Edits to a helical minibinder against a Catenuloplanes transcriptional regulator

The target was a transcriptional regulator from Catenuloplanes with an XRE-family helix-turn-helix domain, and the sequence used may be only one domain of it.

Target sequence: MEPIVGGSKEAVQVGHVIRTARRARGWSQSRLIDRLRRQAAEEEYRHVLPSDESFKAMVSRWENGHKVPDINYRGLLCRVLAVEPSDLGLGGS

The starting minibinder had 81 residues: PTRVERLKAAQESLYEKAKSKGASPEALRRIRALGRRYVRILRARLRAAERRGEDSPENLDLILFNTFMDFRREVEQILAQ

Co-folded model of the target and the binder:
Amino acid sequence: MEPIVGGSKEAVQVGHVIRTARRARGWSQSRLIDRLRRQAAEEEYRHVLPSDESFKAMVSRWENGHKVPDINYRGLLCRVLAVEPSDLGLGGS
Amino acid sequence: PTRVERLKAAQESLYEKAKSKGASPEALRRIRALGRRYVRILRARLRAAERRGEDSPENLDLILFNTFMDFRREVEQILAQ
Repeated sequence: MEPIVGGSKEAVQVGHVIRTARRARGWSQSRLIDRLRRQAAEEEYRHVLPSDESFKAMVSRWENGHKVPDINYRGLLCRVLAVEPSDLGLGGS
Repeated sequence: PTRVERLKAAQESLYEKAKSKGASPEALRRIRALGRRYVRILRARLRAAERRGEDSPENLDLILFNTFMDFRREVEQILAQ
């Protein structure tokens, strides 16, 4: 069991889901970012995604439980990682 | 490119997709007008964040992303007519 490191209980839980799903696929954080960019290109919004430097920082903060991803990023993460919306807190419970 | 330029590029990509899928001339005109409105909205949101000292590159990029997503949702509503 990993100790809780900063952030809210929701942020820690969501971060755990993201990291676990990424690792189950054998992906580095850089590979996750590449897949998020590919999905965004299919959905016509690659131009509005952050730089690689910023994106890496965002993913790291999400996985470490320091920040909950914005609702639009959670949607993108669900599509790329094939996780249920409720696993990322989108169920409203 | 600036964040306004990035918004416009994403808007143009979406417009061309709508056109290629047969959107009516009226829908396309509405999408263009909406796009100009969201450029003004983006500029206002970025300036507001800067005034509050919440202007890290990450926060400004999030504002850009969410502003485009708002625009895209309204375009989808237009196209659903």

The target's site centered on the stretch from Glu42 to Pro50, with Asp70, Asn72 and Tyr73 alongside, mixing acidic, aromatic and aliphatic side chains. The binder's first helix met the target's Glu44 and His47, while its third lay across Tyr45, Val48 and Leu49 and reached Asp70. All structures and effects on binding were computed, and none was measured.

The first mutant, with phenylalanine in place of Ala10 and methionine in place of Arg72, was expected to hurt binding severely, and no reliable complex emerged. The binder's Ala10 had just grazed the target's Glu44, His47 and Val48, while Arg72 had formed a salt bridge with Glu43 and rested on Tyr45. Crowding by the ring, loss of the charge, or both could have been responsible.

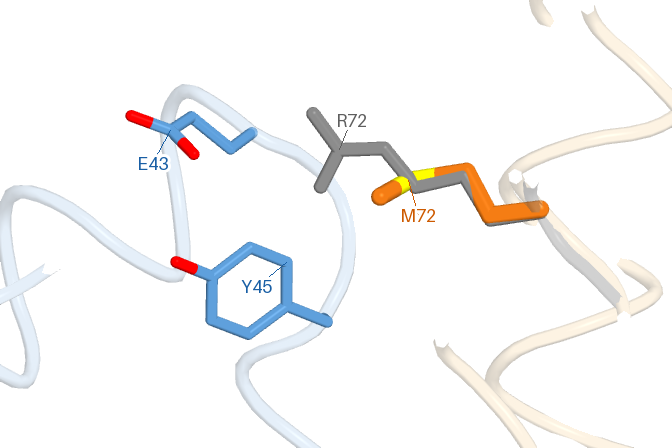
Methionine in place of Arg72, laid onto the earlier pose by the target's Glu43 and Tyr45, with the old side chain gray, the new one orange and target residues blue. In every panel, a dashed line is a polar contact in that particular model; some don't hold up in repeat predictions, and the text doesn't count them.

Phenylalanine in place of Leu62, with tyrosine in place of Arg73, was expected to hurt. Leucine had touched the target's Asp70 and Tyr73, but phenylalanine kept only Asp70. The binder's new tyrosine made no lasting contact where arginine had hydrogen-bonded to Asn72, and Arg72 also lost its salt bridge to Glu43. The added bulk apparently bought nothing to offset these losses.

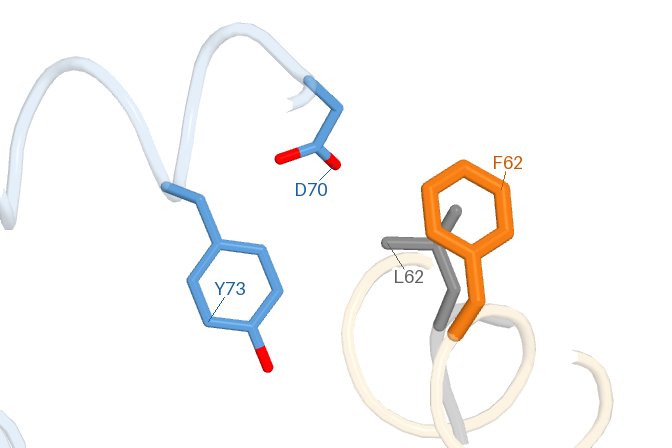
Phenylalanine in place of Leu62, with the target's Asp70 and Tyr73.

Tyrosine in place of Ala10 and tryptophan in place of Glu58 were together expected to hurt greatly. The binder's Glu58 had only brushed the target's Ser54, Ala57 and Arg61, yet the mutant had no dependable placement. Light contact need not mean spare room, and either large ring might have obstructed the approach.

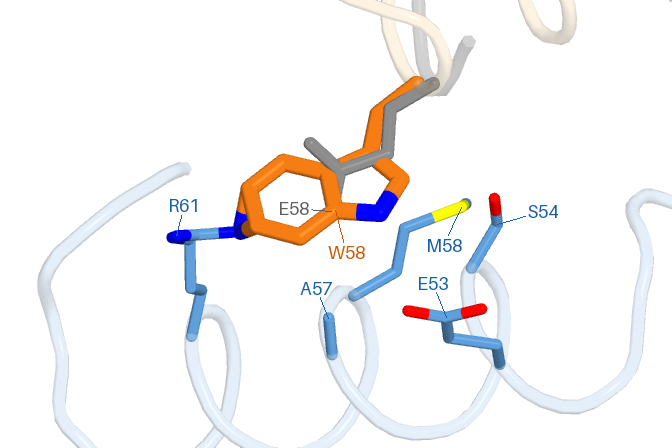
Tryptophan in place of Glu58, near the target's Glu53, Ser54, Ala57, Met58 and Arg61.

With phenylalanine in place of Leu14 and arginine in place of Asn66, the next mutant was expected to help greatly and became the current lead. The binder's Leu14 had made no lasting contact, whereas phenylalanine lay against the target's Glu44. Arginine exchanged hydrogen bonds to Asp70 and Asn72 for packing and a salt bridge with Asp70. Added surface and complementary charge were both plausible benefits, though their shares could not be separated.

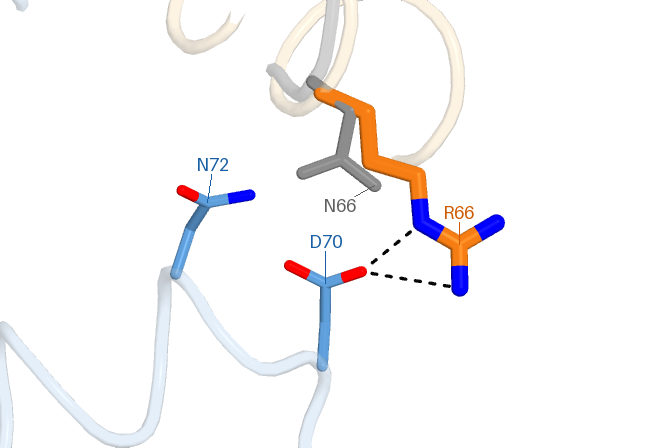
Arginine in place of Asn66, with the target's Asp70 and Asn72.

Glycine in place of Ala9 was expected to hurt. The alanine methyl group had rested on the target's His47, which glycine scarcely reached. Even this small contact seemed to matter, although glycine's tendency to loosen helices may also have contributed.

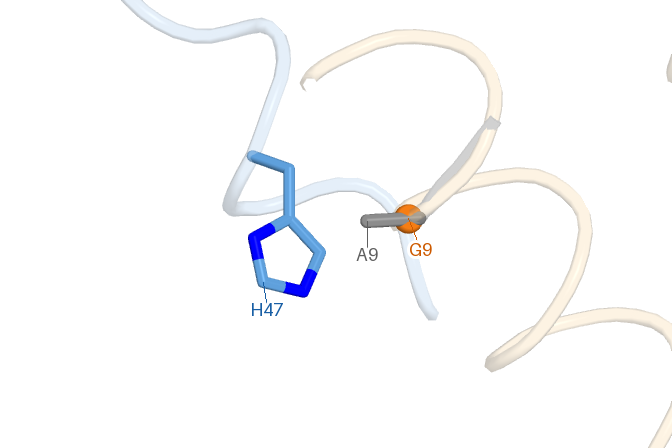
Glycine in place of Ala9, beside the target's His47.

Tyrosine in place of Asp61 was expected to hurt badly. The short aspartate had sat against the target's Pro50, and with tyrosine the binder could not be placed with confidence. Aromatic rings often stack well on proline, but this one probably lacked the space.

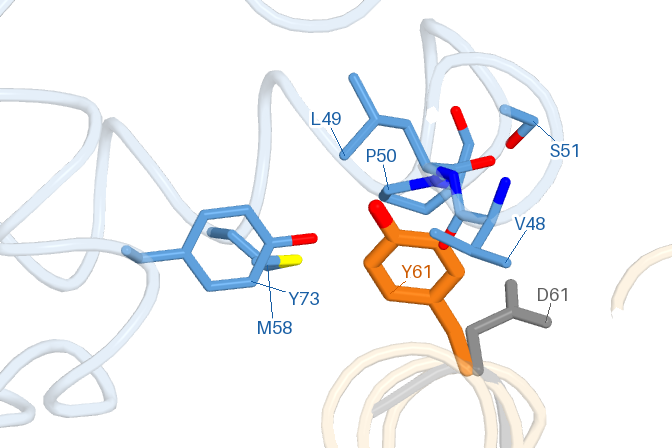
Tyrosine in place of Asp61, laid onto the earlier pose among the target's Val48, Leu49, Pro50, Ser51, Met58 and Tyr73.

Valine in place of Ala10, combined with threonine in place of Asp61, was also expected to hurt severely. No credible complex remained to show the fate of the contacts near the target's His47 and Pro50. Both new residues branch close to the backbone, which can be awkward in a helix at a tight interface, but neither could be blamed individually.

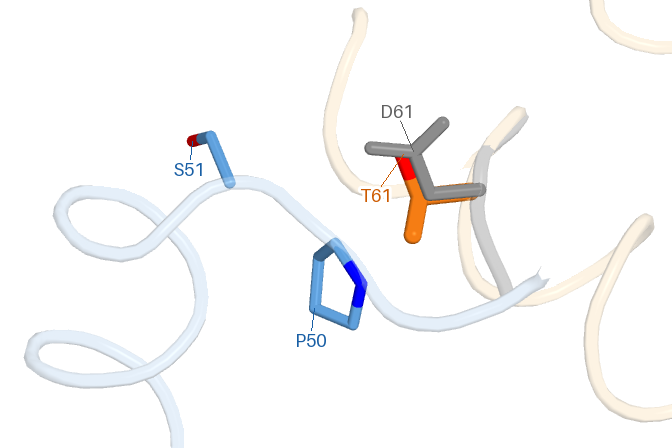
Threonine in place of Asp61, laid onto the earlier pose by the target's Pro50 and Ser51.

The mutant carrying glutamate in place of Ala10 and glutamine in place of Arg72 was expected to hurt greatly, again leaving the binder's position uncertain. In the current lead, Arg72 engaged both the backbone and the carboxylate of the target's Glu43 and lay on Tyr45. Glutamine could not supply that charge, while the new glutamate might have been crowded or repelled by the target's Glu44.

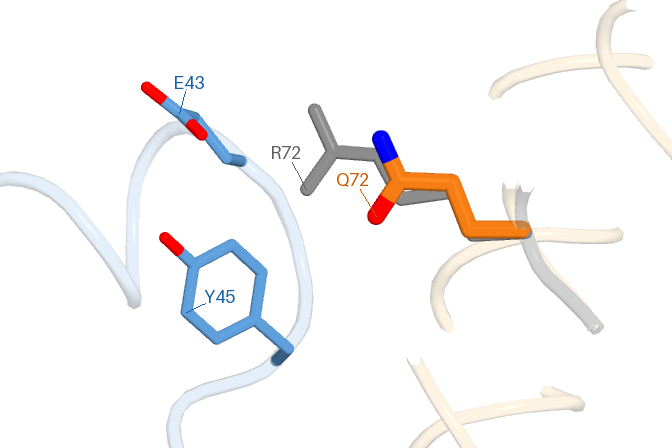
Glutamine in place of Arg72, laid onto the earlier pose by the target's Glu43 and Tyr45.

Glutamate in place of Lys17 and arginine in place of Phe65 were expected to hurt heavily, and gave no trustworthy arrangement. The binder's Lys17 had formed a salt bridge with the target's Glu44 and a hydrogen bond to the Glu42 backbone. Phe65 had nestled among Tyr45, Leu49, Asn72 and Tyr73. Reversing a paired charge and putting a charge into a largely nonpolar patch were each plausible causes.

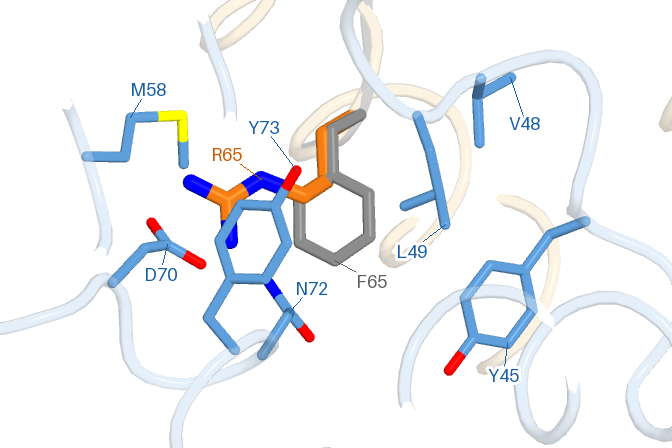
Arginine in place of Phe65, laid onto the earlier pose among the target's Tyr45, Val48, Leu49, Met58, Asp70, Asn72 and Tyr73.

Histidine in place of Phe65 was expected to make little difference and was not kept. It retained the target's Tyr45, Asn72 and Tyr73 and touched Val48 instead of Leu49, although the binder's Arg72 came off Tyr45. A flat ring appeared to suit this spot even when smaller and more polar.

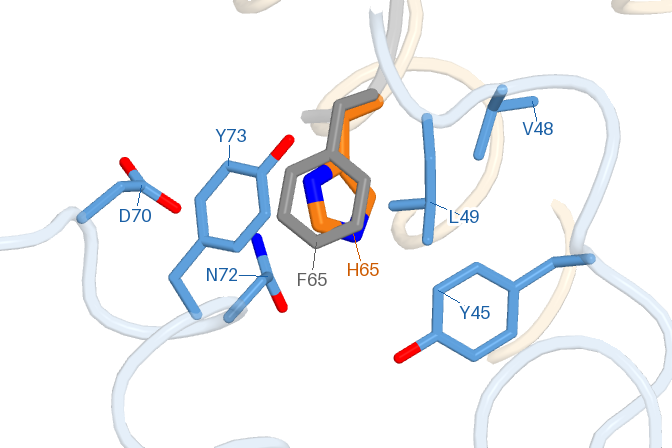
Histidine in place of Phe65, among the target's Tyr45, Val48, Leu49, Asp70, Asn72 and Tyr73.

Isoleucine in place of Leu7, together with phenylalanine in place of Glu76, was expected to help, and this mutant became the current lead. Neither original residue had held a contact with the target. Isoleucine now just reached the target's Val48, and phenylalanine made no persistent contact, so the contacts did not explain the gain.

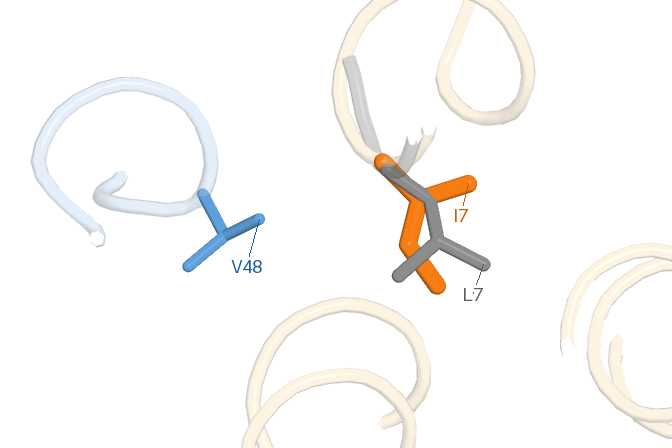
Isoleucine in place of Leu7, near the target's Val48.

Aspartate in place of Ser13 was expected to leave binding much the same, and serine stayed. Serine had hydrogen-bonded to the target's Glu44. Aspartate lay against that residue, formed a salt bridge with Arg46 and hydrogen-bonded to His47. The new pairings may have been offset by the lost bond and the closeness of like charges.

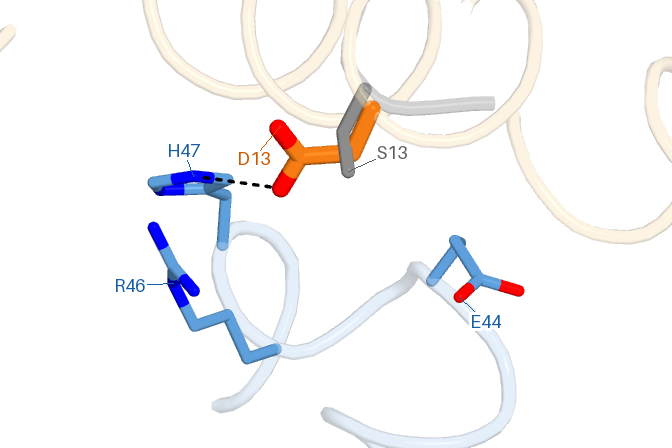
Aspartate in place of Ser13, with the target's Glu44, Arg46 and His47.

Little change was expected from lysine in place of Arg6, and the current lead stood. Arginine had donated hydrogen bonds to the backbone of the target's His47 and Leu49, whereas lysine only skimmed His47 and Val48. Those bonds apparently added little, perhaps because water could satisfy the same groups.

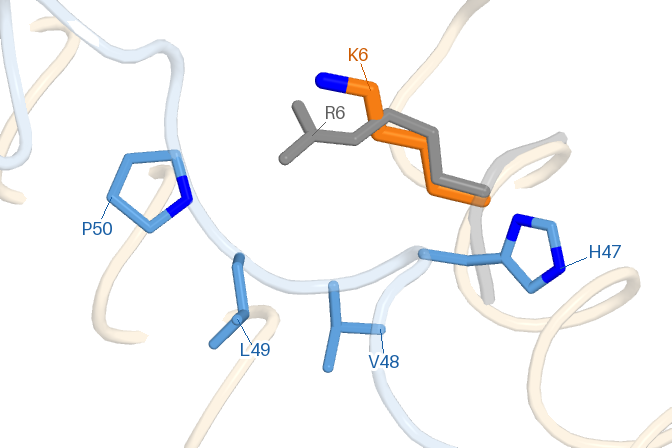
Lysine in place of Arg6, by the target's His47, Val48, Leu49 and Pro50.

Arginine in place of Lys17, with glutamine in place of Leu64, was expected to hurt. Arginine preserved the packing and salt bridge with the target's Glu44. Glutamine still touched Val48 and added a hydrogen bond to its backbone, while the binder's Arg6 lost its bond to Leu49. A polar amide may have covered valine less well than leucine did, but that edit was not tested alone.

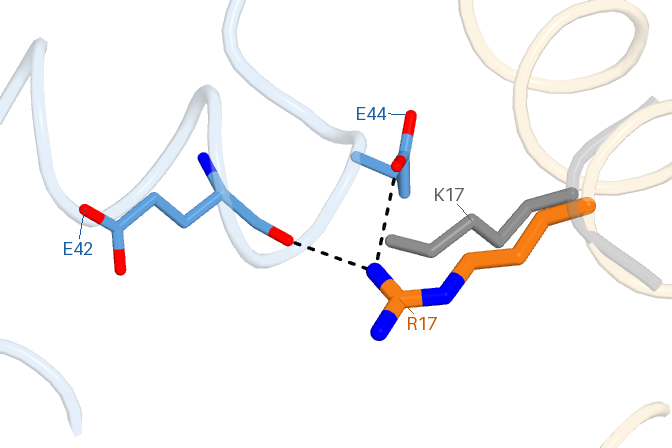
Arginine in place of Lys17, with the target's Glu42 and Glu44.

Valine in place of Arg72 was expected to hurt greatly. Arginine had hydrogen-bonded to the backbone of the target's Glu43 and lain along Tyr45, and valine held neither contact. A new contact between the binder's Phe65 and the target's Val48 did not compensate. This single edit suggested a need for arginine's reach and positively charged, hydrogen-bonding tip, consistent with the earlier mutants bearing methionine or glutamine here.

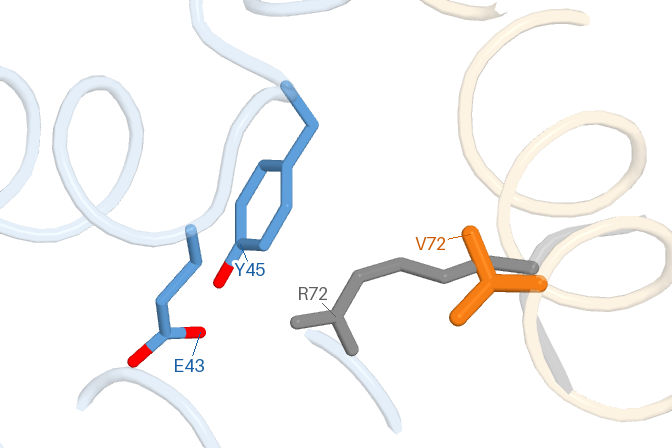
Valine in place of Arg72, with the target's Glu43 and Tyr45.

Methionine in place of Phe68 was expected to help, and the edit was carried into the current lead. Both side chains rested on the target's Tyr45 and Val48. With the partners unchanged, the flexible methionine may simply have fitted this nonpolar surface better than a rigid ring.

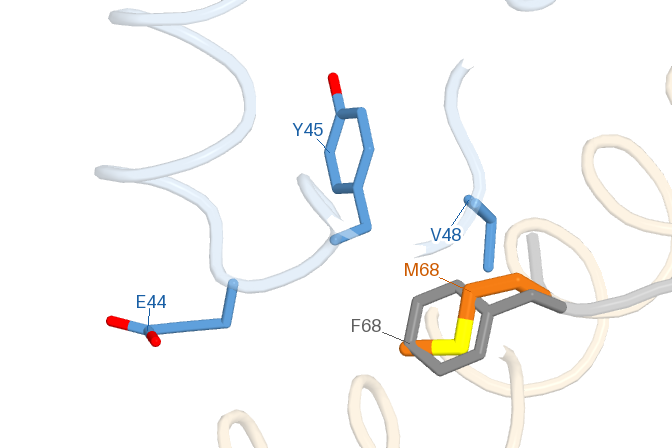
Methionine in place of Phe68, with the target's Glu44, Tyr45 and Val48.

Asparagine in place of Arg6 was expected neither to help nor to hurt appreciably, and was set aside. It leaned on the target's His47 without arginine's backbone bonds to His47 and Leu49. Taken with the lysine mutant, this implied that neither those bonds nor the positive charge was essential.

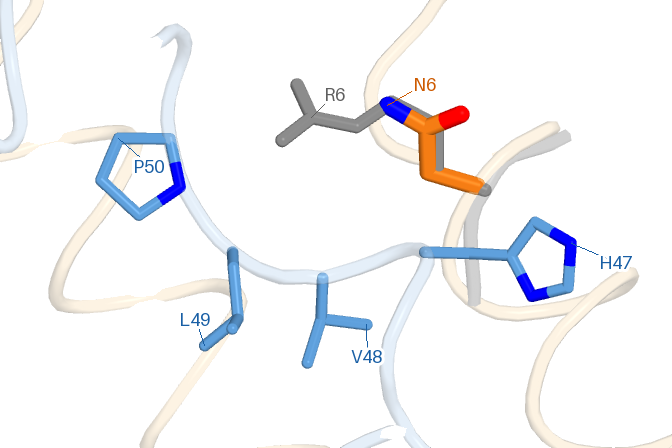
Asparagine in place of Arg6, by the target's His47, Val48, Leu49 and Pro50.

Serine in place of Ala9 and lysine in place of Ser13 were expected to hurt severely. The contact of Ala9 with the target's His47 vanished, as did the hydrogen bond from Ser13 to Glu44. Lysine instead grazed the target's Arg23, outside the original site, suggesting that the binder had shifted. Either the added polarity or the longer side chain could have unsettled the first helix's fit.

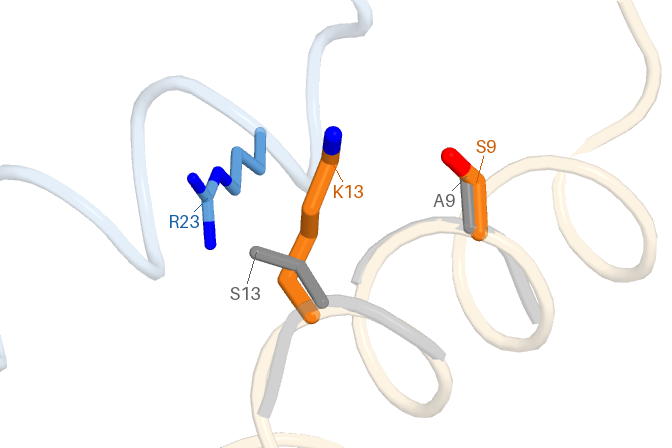
Lysine in place of Ser13 and serine in place of Ala9, with the old binder laid onto the new pose and the target's Arg23 drawn.

The best design overall carried Ile7, Phe14, Arg66, Met68 and Phe76. It had a confidently modelled interface and was predicted to bind far better than the starting design.

Final sequence: PTRVERIKAAQESFYEKAKSKGASPEALRRIRALGRRYVRILRARLRAAERRGEDSPENLDLILFRTMMDFRREVFQILAQ

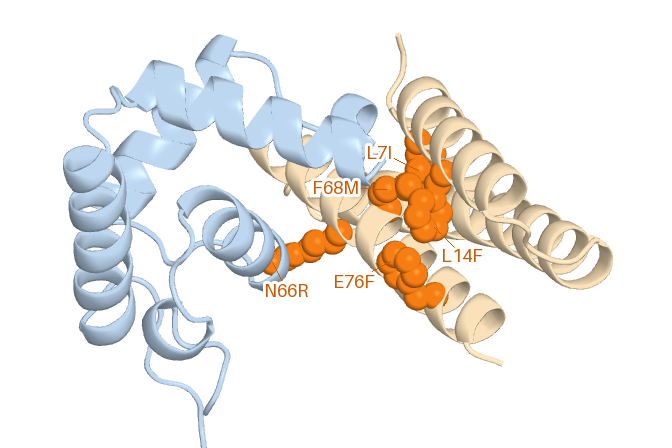
The final complex, with the target pale blue, the binder pale orange and side chains that differ from the start as orange spheres.

The predictions favored a binder that covered the target's Tyr45, Val48, Leu49 and Tyr73 with nonpolar side chains and met the surrounding acids with positive ones. On the binder, that meant leucine at 64, a flat ring such as phenylalanine or histidine at 65, and methionine over phenylalanine at 68. Arg72, facing the target's Glu43 and Tyr45, had the clearest support among the charged residues. Lys17 and Phe14 against Glu44, Arg66 against Asp70 and Arg73 against Asn72 completed the favored arrangement, though each was tested only in paired edits, as was Leu64.

Where the binder approached the target's His47 and Pro50, the predictions favored small residues: alanine at 9 and 10, serine or aspartate at 13, and aspartate at 61. Position 6 was tolerant. They argued against glycine at 9, tyrosine at 61 and a short nonpolar residue at 72, and, less directly, against enlarging Ala10, whose replacement always came with another edit and always left the complex unresolved.